The target is Doc, the bacterial Death on curing toxin.

Target sequence: MKVIYTEQSLDSLEESLHFLIEEQELPLEKVLAIKTQLLDRADSLVTYSKTGQIEEYLEHLDKEHRRLIEGYFKIIYRIEGELIYITDFFDTRQNPEKMKG

Starting nanobody, numbered sequentially along the chain: EVQLVESGGGLVQPGRSLTLSCAASGFTASTYLTGWYRQAPGKQRELVAAIYRDKIAYADSVKGRFTISRDNAKNSIYLQMNSLRPEDTALYYCARSPLADRFEYGGVWGQGTQVTVSS

A model of the two together, with the target as the first chain:
């Protein structure tokens, strides 16, 4: 199994980190630690790919998107053969319609 | 076109100092998280220091020795490296992304600037 980070997921992650700095006013070291925690959690999927529950909000995409919960974030992914695509790092404080698959 | 151009590397003896420069163009450096990263042979790239507005972070291995700064008039970011050690030997990159330790992101994969600390 191999984890692949989509460009969409990395864009979302970077936007969320800026939100944490600007709106939540977190120290930069804390924000960077949160980034590391999210990436480490997503990397663990190489070993435990089916750990995440089906993400019901994305069922209309019909690709069996799954989620992991880490703090306020959902890590959205789908499994395709031996590949695990990370499609979003979704801050659950946003409107769920912004979630990407 | 967004560009970040690194300069100021060189060969120095342990205990000496060196200043790296990163000239930004195509964007305003003060409005983005910008940082210095380094990669030693056979190792993964690691964050050295980051700056965003008035907030600064350093890797533990460089705290108290390195200082990141920004000159808004020159749209440039600097890394003052004091008390250099052989383990600071690496290719140093400037990047406009908190993700640049893991990913090719923000377009600053040029050559970087080499710092070699050796007797």
């Amino acid at each position: 199994m191999k984890v692949i980070y989509t460009e969409q997921s990395l864009d979302s992650l970077e936007e969320s980190l800026h939100f944490l700095i600007e709106e939540q006013e977190l120290p930069l070291e804390k924000v960077l630690a949160i980034k590391t925690q999210l990436l480490d959690r997503a990397d663990s999927l190489v070993t435990y790919s089916k750990t995440g529950q089906i993400e019901e909000y994305l069922e209309h995409l019909d690709k069996e998107h799954r989620r992991l919960i880490e703090g306020y974030f959902k890590i959205i992914y789908r499994i395709e053969g031996e590949l695990i695509y990370i499609t979003d790092f979704f801050d659950t404080r946003q409107n769920p319609e912004k979630m990407k698959g | 076109e967004v560009q970040l151009v690194e300069s100021g590397g060189g060969l120095v003896q342990p205990g000496r100092s060196l200043t790296l420069s990163c000239a930004a163009s195509g964007f305003t450096a003060s409005t983005y998280l910008t940082g210095w990263y380094r990669q030693a042979p056979g190792k993964q790239r690691e964050l050295v220091a980051a700056i965003y507005r008035d907030k600064i972070a350093y890797a533990d291995s460089v705290k108290g020795r390195f200082t990141i700064s920004r000159d808004n008039a020159k749209n440039s970011i600097y890394l003052q490296m004091n008390s250099l050690r052989p383990e600071d030997t690496a290719l140093y990159y400037c990047a406009r992304s908190p993700l640049a330790d893991r990913f090719e992101y923000g377009g600053v994969w040029g050559q970087g600037t080499q710092v070699t600390v050796s007797s």

All structures and binding outcomes here are computed predictions, not measurements.

## Variant 1: A57K+P98Q

Does the A57K+P98Q variant show enhanced affinity over the starting design?

Prediction: No, greatly diminished. In the binder's CDR2, Lys57 adds contact with target Leu32 and a salt bridge to target Glu29, while binder Lys63 loses its own bridge to that glutamate. In CDR3, Gln98 keeps proline's contact with target Leu17, but binder contacts with target His18 and Ile21 thin out elsewhere. Neither swap can be blamed alone, and the starting design remains the running best.

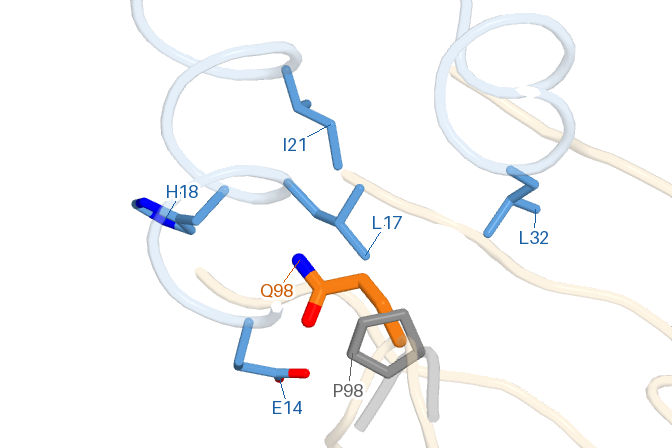
P98Q beside target Glu14, Leu17, His18 and Ile21, with the old side chain gray, the new one orange and target residues blue. Dashes in these pictures mark polar contacts in a single prediction; the text follows the consensus of the predictions, so the two can differ.

## Variant 2: Y52F+P98D

What happens to binding if we go with Y52F+P98D?

Prediction: Binding gets weaker. Binder Phe52 keeps tyrosine's packing but lacks the hydroxyl, and the hydrogen bond to target Glu22 disappears. Binder Asp98 puts a negative charge near target Glu14, which probably repels it. Either change could contribute.

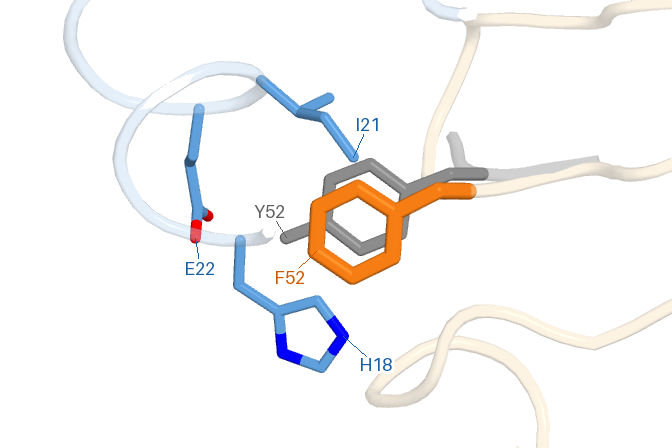
Y52F with target His18, Ile21 and Glu22.

## Variant 3: R102G+Y105W

Does the binder bind the target better with R102G+Y105W?

Prediction: No, worse. Glycine removes binder Arg102's salt bridge to target Asp43 and its contact with target Leu39. The binder shifts, and its Trp105 meets Leu39 instead of tyrosine's target partners, Leu10 and Asp11. The new aromatic contact apparently cannot cover these losses.

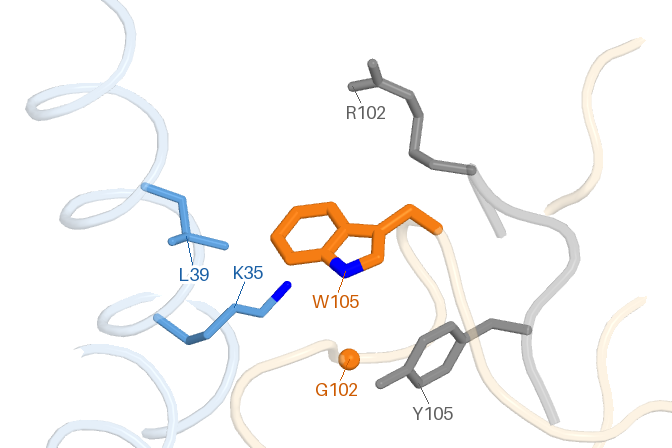
R102G+Y105W near target Lys35 and Leu39, with the old binder overlaid on the new pose.

## Variant 4: A29L+D101L

Does the A29L+D101L variant show enhanced affinity over the running best?

Prediction: Yes, enhanced. Binder Asp101 forms a salt bridge with target Lys35; Leu101 instead holds that lysine through a backbone hydrogen bond and rests against target Leu10. The binder resettles: its Leu33 reaches target Leu32, and its Tyr52 leaves target Glu22, hydrogen-bonding to target His18 and touching target Leu28.

Binder position 29 makes no lasting contact either way, so added nonpolar packing at 101 is the likelier cause, though it is not tested alone. Both swaps enter the running best.

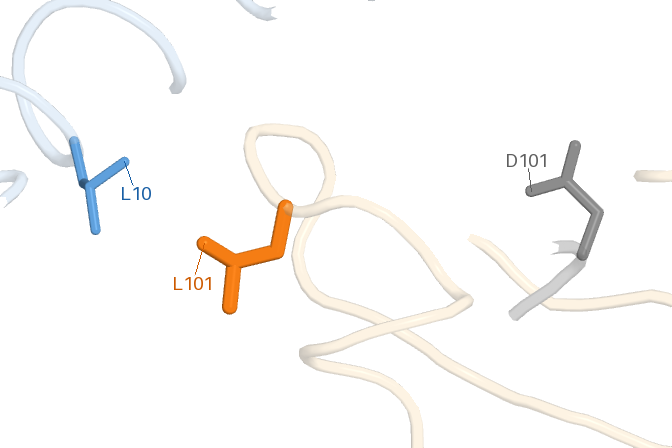
D101L beside target Leu10, with the old binder overlaid on the new pose.

## Variant 5: I51K+Y52I

What happens to binding if we go with I51K+Y52I?

Prediction: It weakens. Binder Ile52 still meets target Leu28 but loses tyrosine's hydrogen bond to target His18 and contact with target Ile21. Binder position 51 only grazes Leu28 with either residue, so the missing tyrosine seems the more direct explanation, although the lysine may also carry a cost.

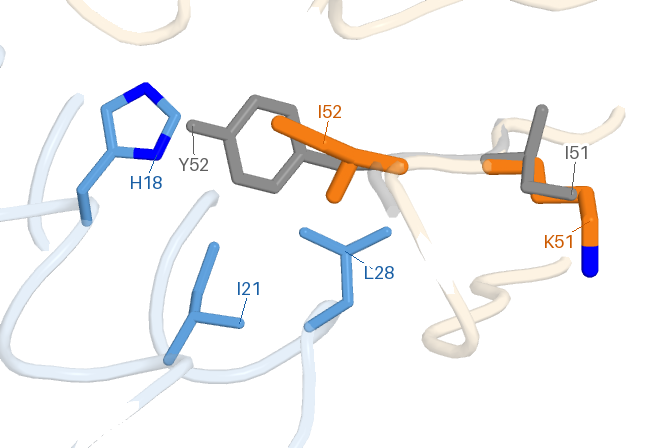
I51K+Y52I with target His18, Ile21 and Leu28.

## Variant 6: I51W+R102H

Does the binder bind the target better with I51W+R102H?

Prediction: No, much worse. In the running best, binder Arg102 forms salt bridges with target Asp40 and Asp43, lies against target Leu39 and hydrogen-bonds to its backbone. The shorter, mostly neutral histidine keeps only the packing. Binder Trp51 stays peripheral, which points to position 102 without isolating it.

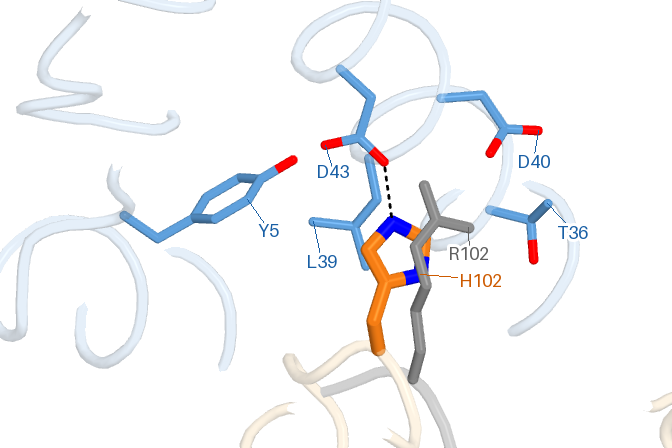
R102H with target Leu39, Asp40 and Asp43.

## Variant 7: L99I+A100Y

Does the L99I+A100Y variant show enhanced affinity over the running best?

Prediction: No, diminished. Binder Leu99 nestles among target Leu17, His18 and Ile21, with backbone hydrogen bonds to target Glu14 and Lys35. Isoleucine, branched nearer the backbone, retains only Leu17 and Lys35. Binder Tyr100 reaches target Leu10 but loses alanine's backbone bond to Glu14. Together the swaps appear to spoil the loop's fit.

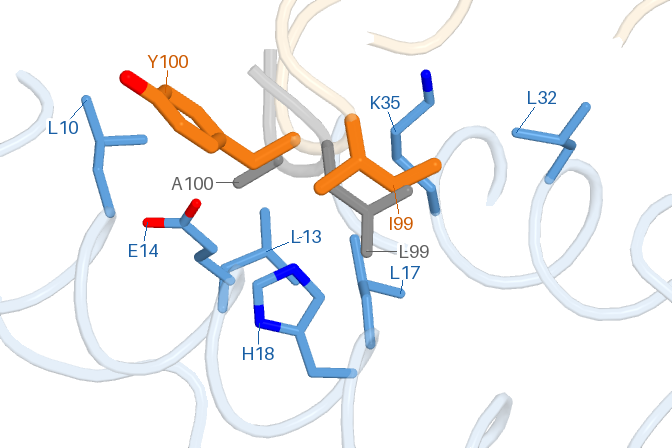
L99I+A100Y with target Leu10, Glu14, Leu17, His18 and Lys35.

## Variant 8: R102V

What happens to binding if we go with R102V?

Prediction: It gets much weaker. Binder Val102 merely brushes target Lys35, giving up all of arginine's interactions with target Leu39, Asp40 and Asp43. This lone swap suggests that the site needs reach and positive charge, and valine offers neither.

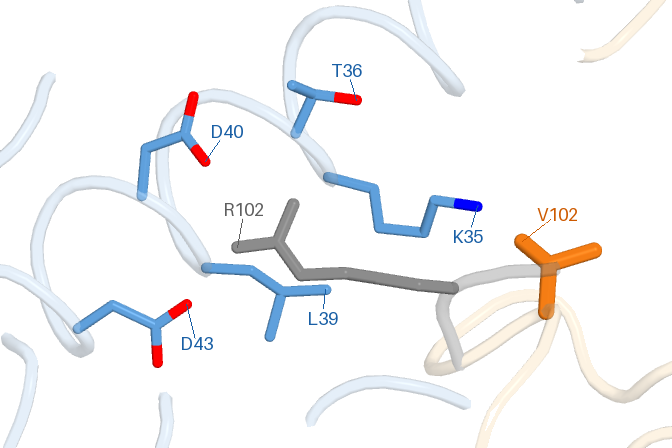
R102V with target Lys35, Leu39, Asp40 and Asp43.

## Variant 9: I56V+R102Q

Does the binder bind the target better with I56V+R102Q?

Prediction: No, worse. Binder Gln102 reaches target Leu39 but loses the hydrogen bond to its backbone and, being neutral, the salt bridges to target Asp40 and Asp43. These losses probably dominate, since binder position 56 only skims target Leu28 before and after.

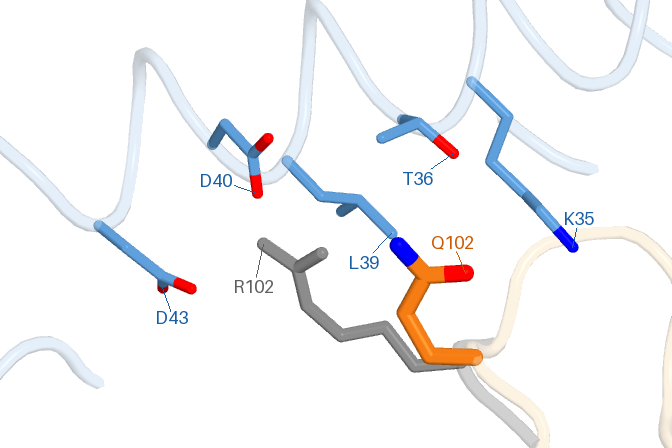
R102Q with target Leu39, Asp40 and Asp43.

## Variant 10: L99R+A100W

Does the L99R+A100W variant show enhanced affinity over the running best?

Prediction: No, sharply diminished. Binder Arg99 leaves leucine's site to form salt bridges with target Glu7, Asp11 and Glu14, while binder Trp100 takes over target Leu17 and Ile21. Both positions lose their backbone hydrogen bonds to the target. New charge pairs and extra bulk seem a poor substitute for that close fit.

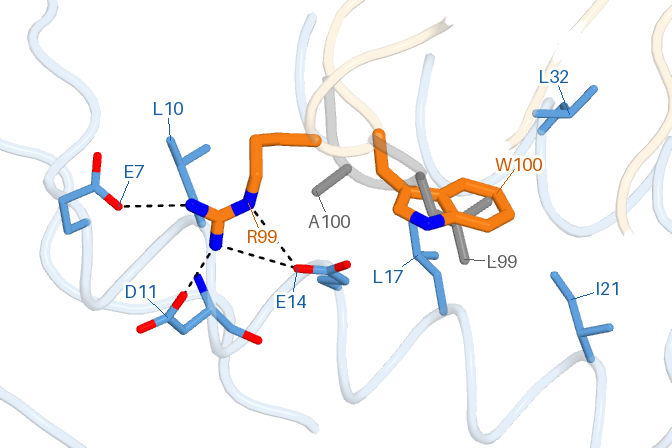
L99R+A100W with target Glu7, Asp11, Glu14, Leu17 and Ile21.

## Variant 11: L99K

What happens to binding if we go with L99K?

Prediction: It becomes far weaker. Binder Lys99 touches only target Glu14, losing leucine's nonpolar contacts and backbone bonds. The binder moves, separating its Leu101 from target Leu10 and its Arg102 from target Leu39. Leu99 thus appears to anchor the loop in a spot ill suited to a charge.

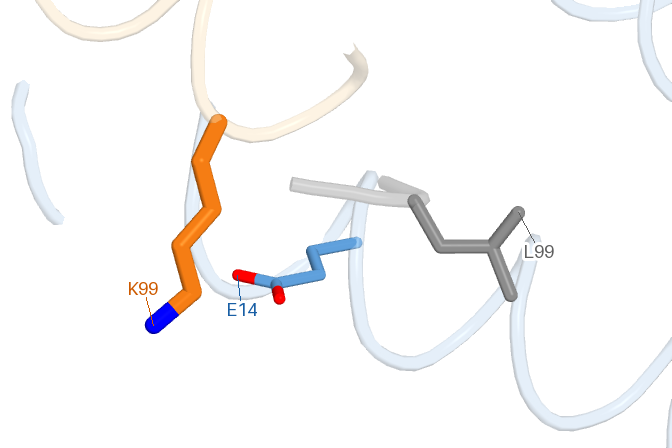
L99K beside target Glu14, with the old binder overlaid on the new pose.

## Variant 12: R102T

Does the binder bind the target better with R102T?

Prediction: No, far worse. Binder Thr102 still touches target Leu39, but the hydrogen bond there and the salt bridges to target Asp40 and Asp43 vanish. A small polar side chain apparently cannot stand in for a long, charged one.

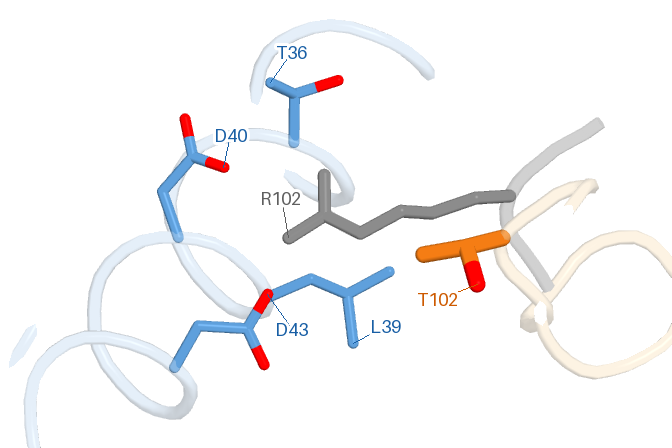
R102T with target Thr36, Leu39, Asp40 and Asp43.

## Variant 13: I51L+R102K

Does the I51L+R102K variant show enhanced affinity over the running best?

Prediction: No, diminished. Binder Lys102 preserves the salt bridges and packing, yet lacks arginine's hydrogen bond to the backbone of target Leu39. This hints that arginine's branched, hydrogen-bonding tip matters beyond its charge. Binder Leu51 stays at the fringe, though an effect there cannot be excluded.

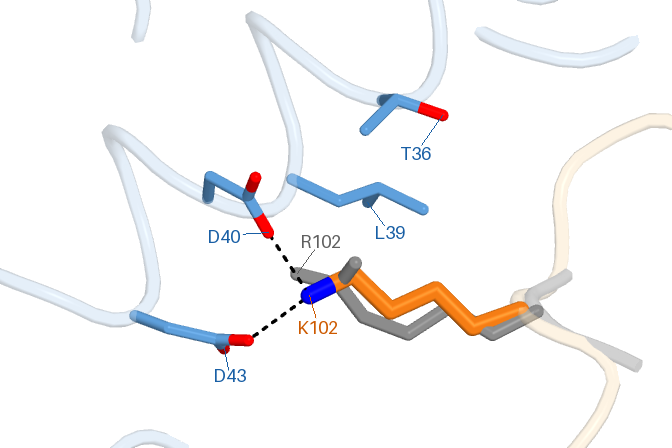
R102K with target Thr36, Leu39, Asp40 and Asp43.

## Variant 14: Y105T

What happens to binding if we go with Y105T?

Prediction: It improves. In the running best, binder Tyr105 no longer contacts the target consistently, and threonine does not either. Binder Tyr52 gains packing against target His18, but the contacts do not clearly explain the improvement. Y105T joins the running best.

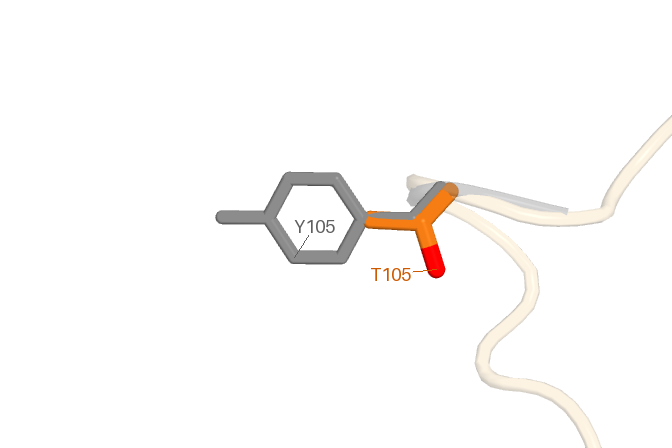
Y105T, with no target residue near enough to draw.

## Variant 15: I56T+P98K

Does the binder bind the target better with I56T+P98K?

Prediction: Yes, better. Binder Lys98 lies against target Glu14, which proline hardly reaches. Its positive charge may suit this acidic neighbor, although no salt bridge appears. Binder Leu99 and Ala100 also gain packing with target Glu14 and Leu10, respectively. Binder Thr56, like isoleucine, only grazes target Leu28. The two swaps cannot be credited separately, and both are carried forward.

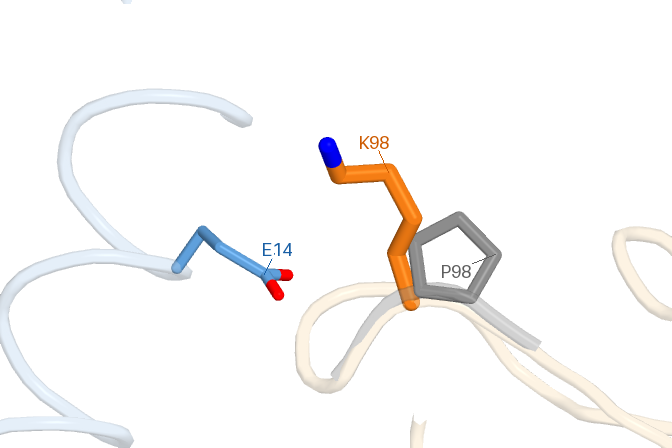
P98K beside target Glu14.

## Variant 16: K55R

Does the K55R variant show enhanced affinity over the running best?

Prediction: No, comparable. Binder Arg55 keeps lysine's contacts with target Ile21 and Leu28 and adds a hydrogen bond to the Ile21 backbone, while binder Ala100 loses touch with target Leu10. Either long, basic side chain seems to serve, and the running best keeps Lys55.

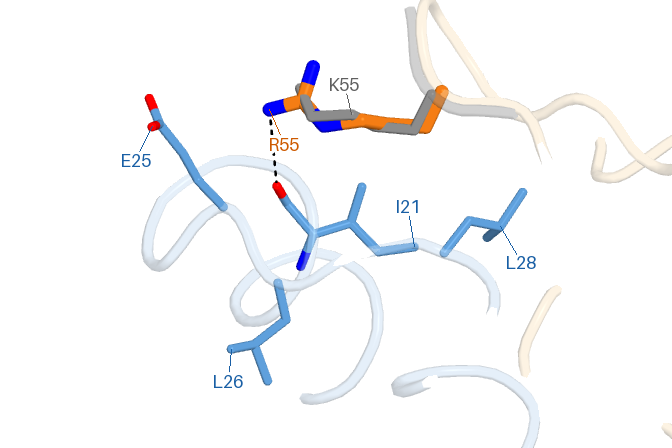
K55R with target Ile21, Glu25, Leu26 and Leu28.

## Variant 17: A57Y+L99W

What happens to binding if we go with A57Y+L99W?

Prediction: It gets much weaker. Binder Trp99 keeps leucine's contacts and extends to target Leu28, Val31 and Leu32; binder Tyr57 also reaches Leu32. However, binder Leu33 loses Leu32, and binder Tyr52 loses packing with target His18 and Leu28. One or both large rings may crowd out well-placed neighbors.

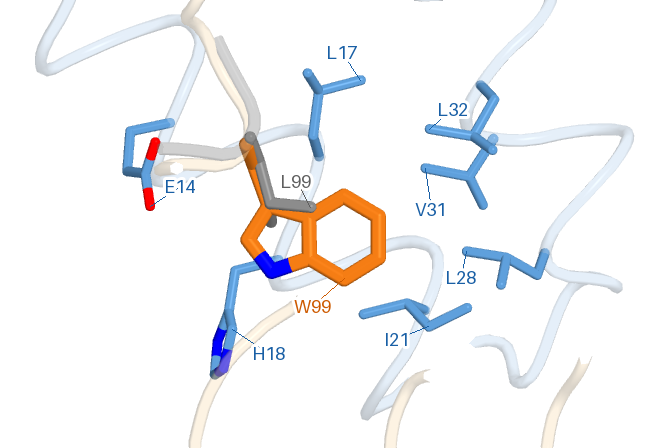
L99W with target Leu17, His18, Ile21, Leu28, Val31 and Leu32.

## Variant 18: Y52R+R102G

Does the binder bind the target better with Y52R+R102G?

Prediction: No, far worse. The binder cannot be placed reliably on the target, so its new contacts are unknown. A plausible cause is removing two anchors at once: binder Tyr52 at target His18, Ile21 and Leu28, and binder Arg102 at target Leu39, Asp40 and Asp43.

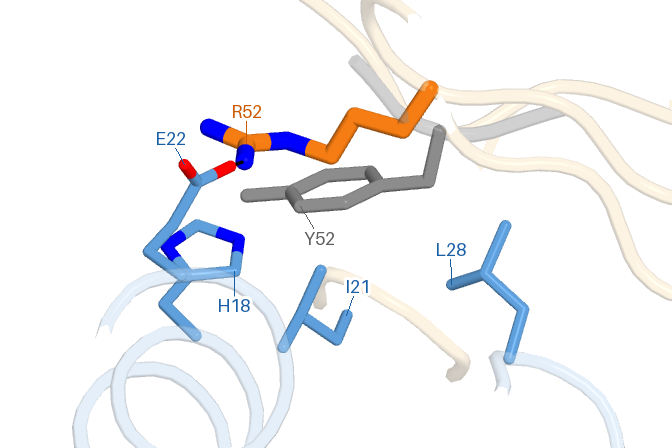
Y52R with target His18, Ile21, Glu22 and Leu28.

## The overall best

The best design carries A29L+I56T+P98K+D101L+Y105T. It is predicted to bind far better than the starting nanobody, with a confidently modelled interface.

Final sequence: EVQLVESGGGLVQPGRSLTLSCAASGFTLSTYLTGWYRQAPGKQRELVAAIYRDKTAYADSVKGRFTISRDNAKNSIYLQMNSLRPEDTALYYCARSKLALRFETGGVWGQGTQVTVSS

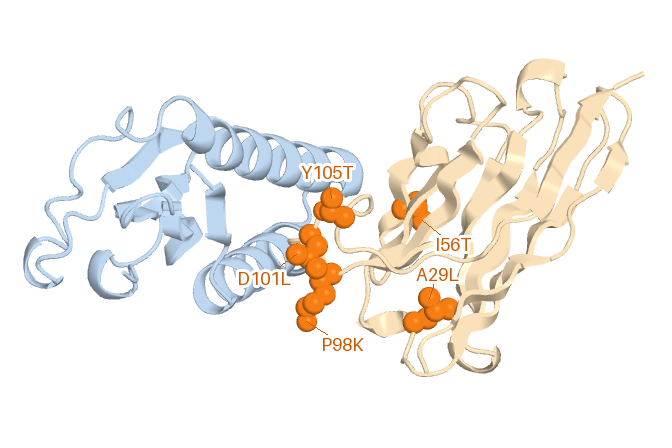
The whole final complex, with the target pale blue, the binder pale orange and side chains that differ from the start as orange spheres.

## What Doc wants from a binder

The predictions favor a CDR3 that fits closely against the target's helices, anchored by binder Leu99 and Arg102. Leucine suits the surface around target Leu17, His18 and Ile21 while its backbone bonds to target Glu14 and Lys35. Arginine engages target Leu39, Asp40 and Asp43 together. Every variant replacing either residue fares worse, even those using isoleucine or lysine. Around these anchors, the favored binder has a basic Lys98, a small Ala100 and a nonpolar Leu101, though that evidence comes from paired swaps. Threonine is preferred to tyrosine at binder position 105, for unclear reasons.

Outside CDR3, the predictions favor binder Tyr52, which combines aromatic packing with a hydrogen bond to target His18. Binder Leu33, a lysine or arginine at 55 and a small Ala57 surround target Leu28, while binder Lys63 pairs with target Glu29.

In the binder, the predictions argue against a positive charge at 99 or a short, neutral residue at 102 and, less directly, against an acid at 98 or extra bulk at 57, 99 and 100. Added contacts tend not to improve predicted binding when they displace ones that already fit.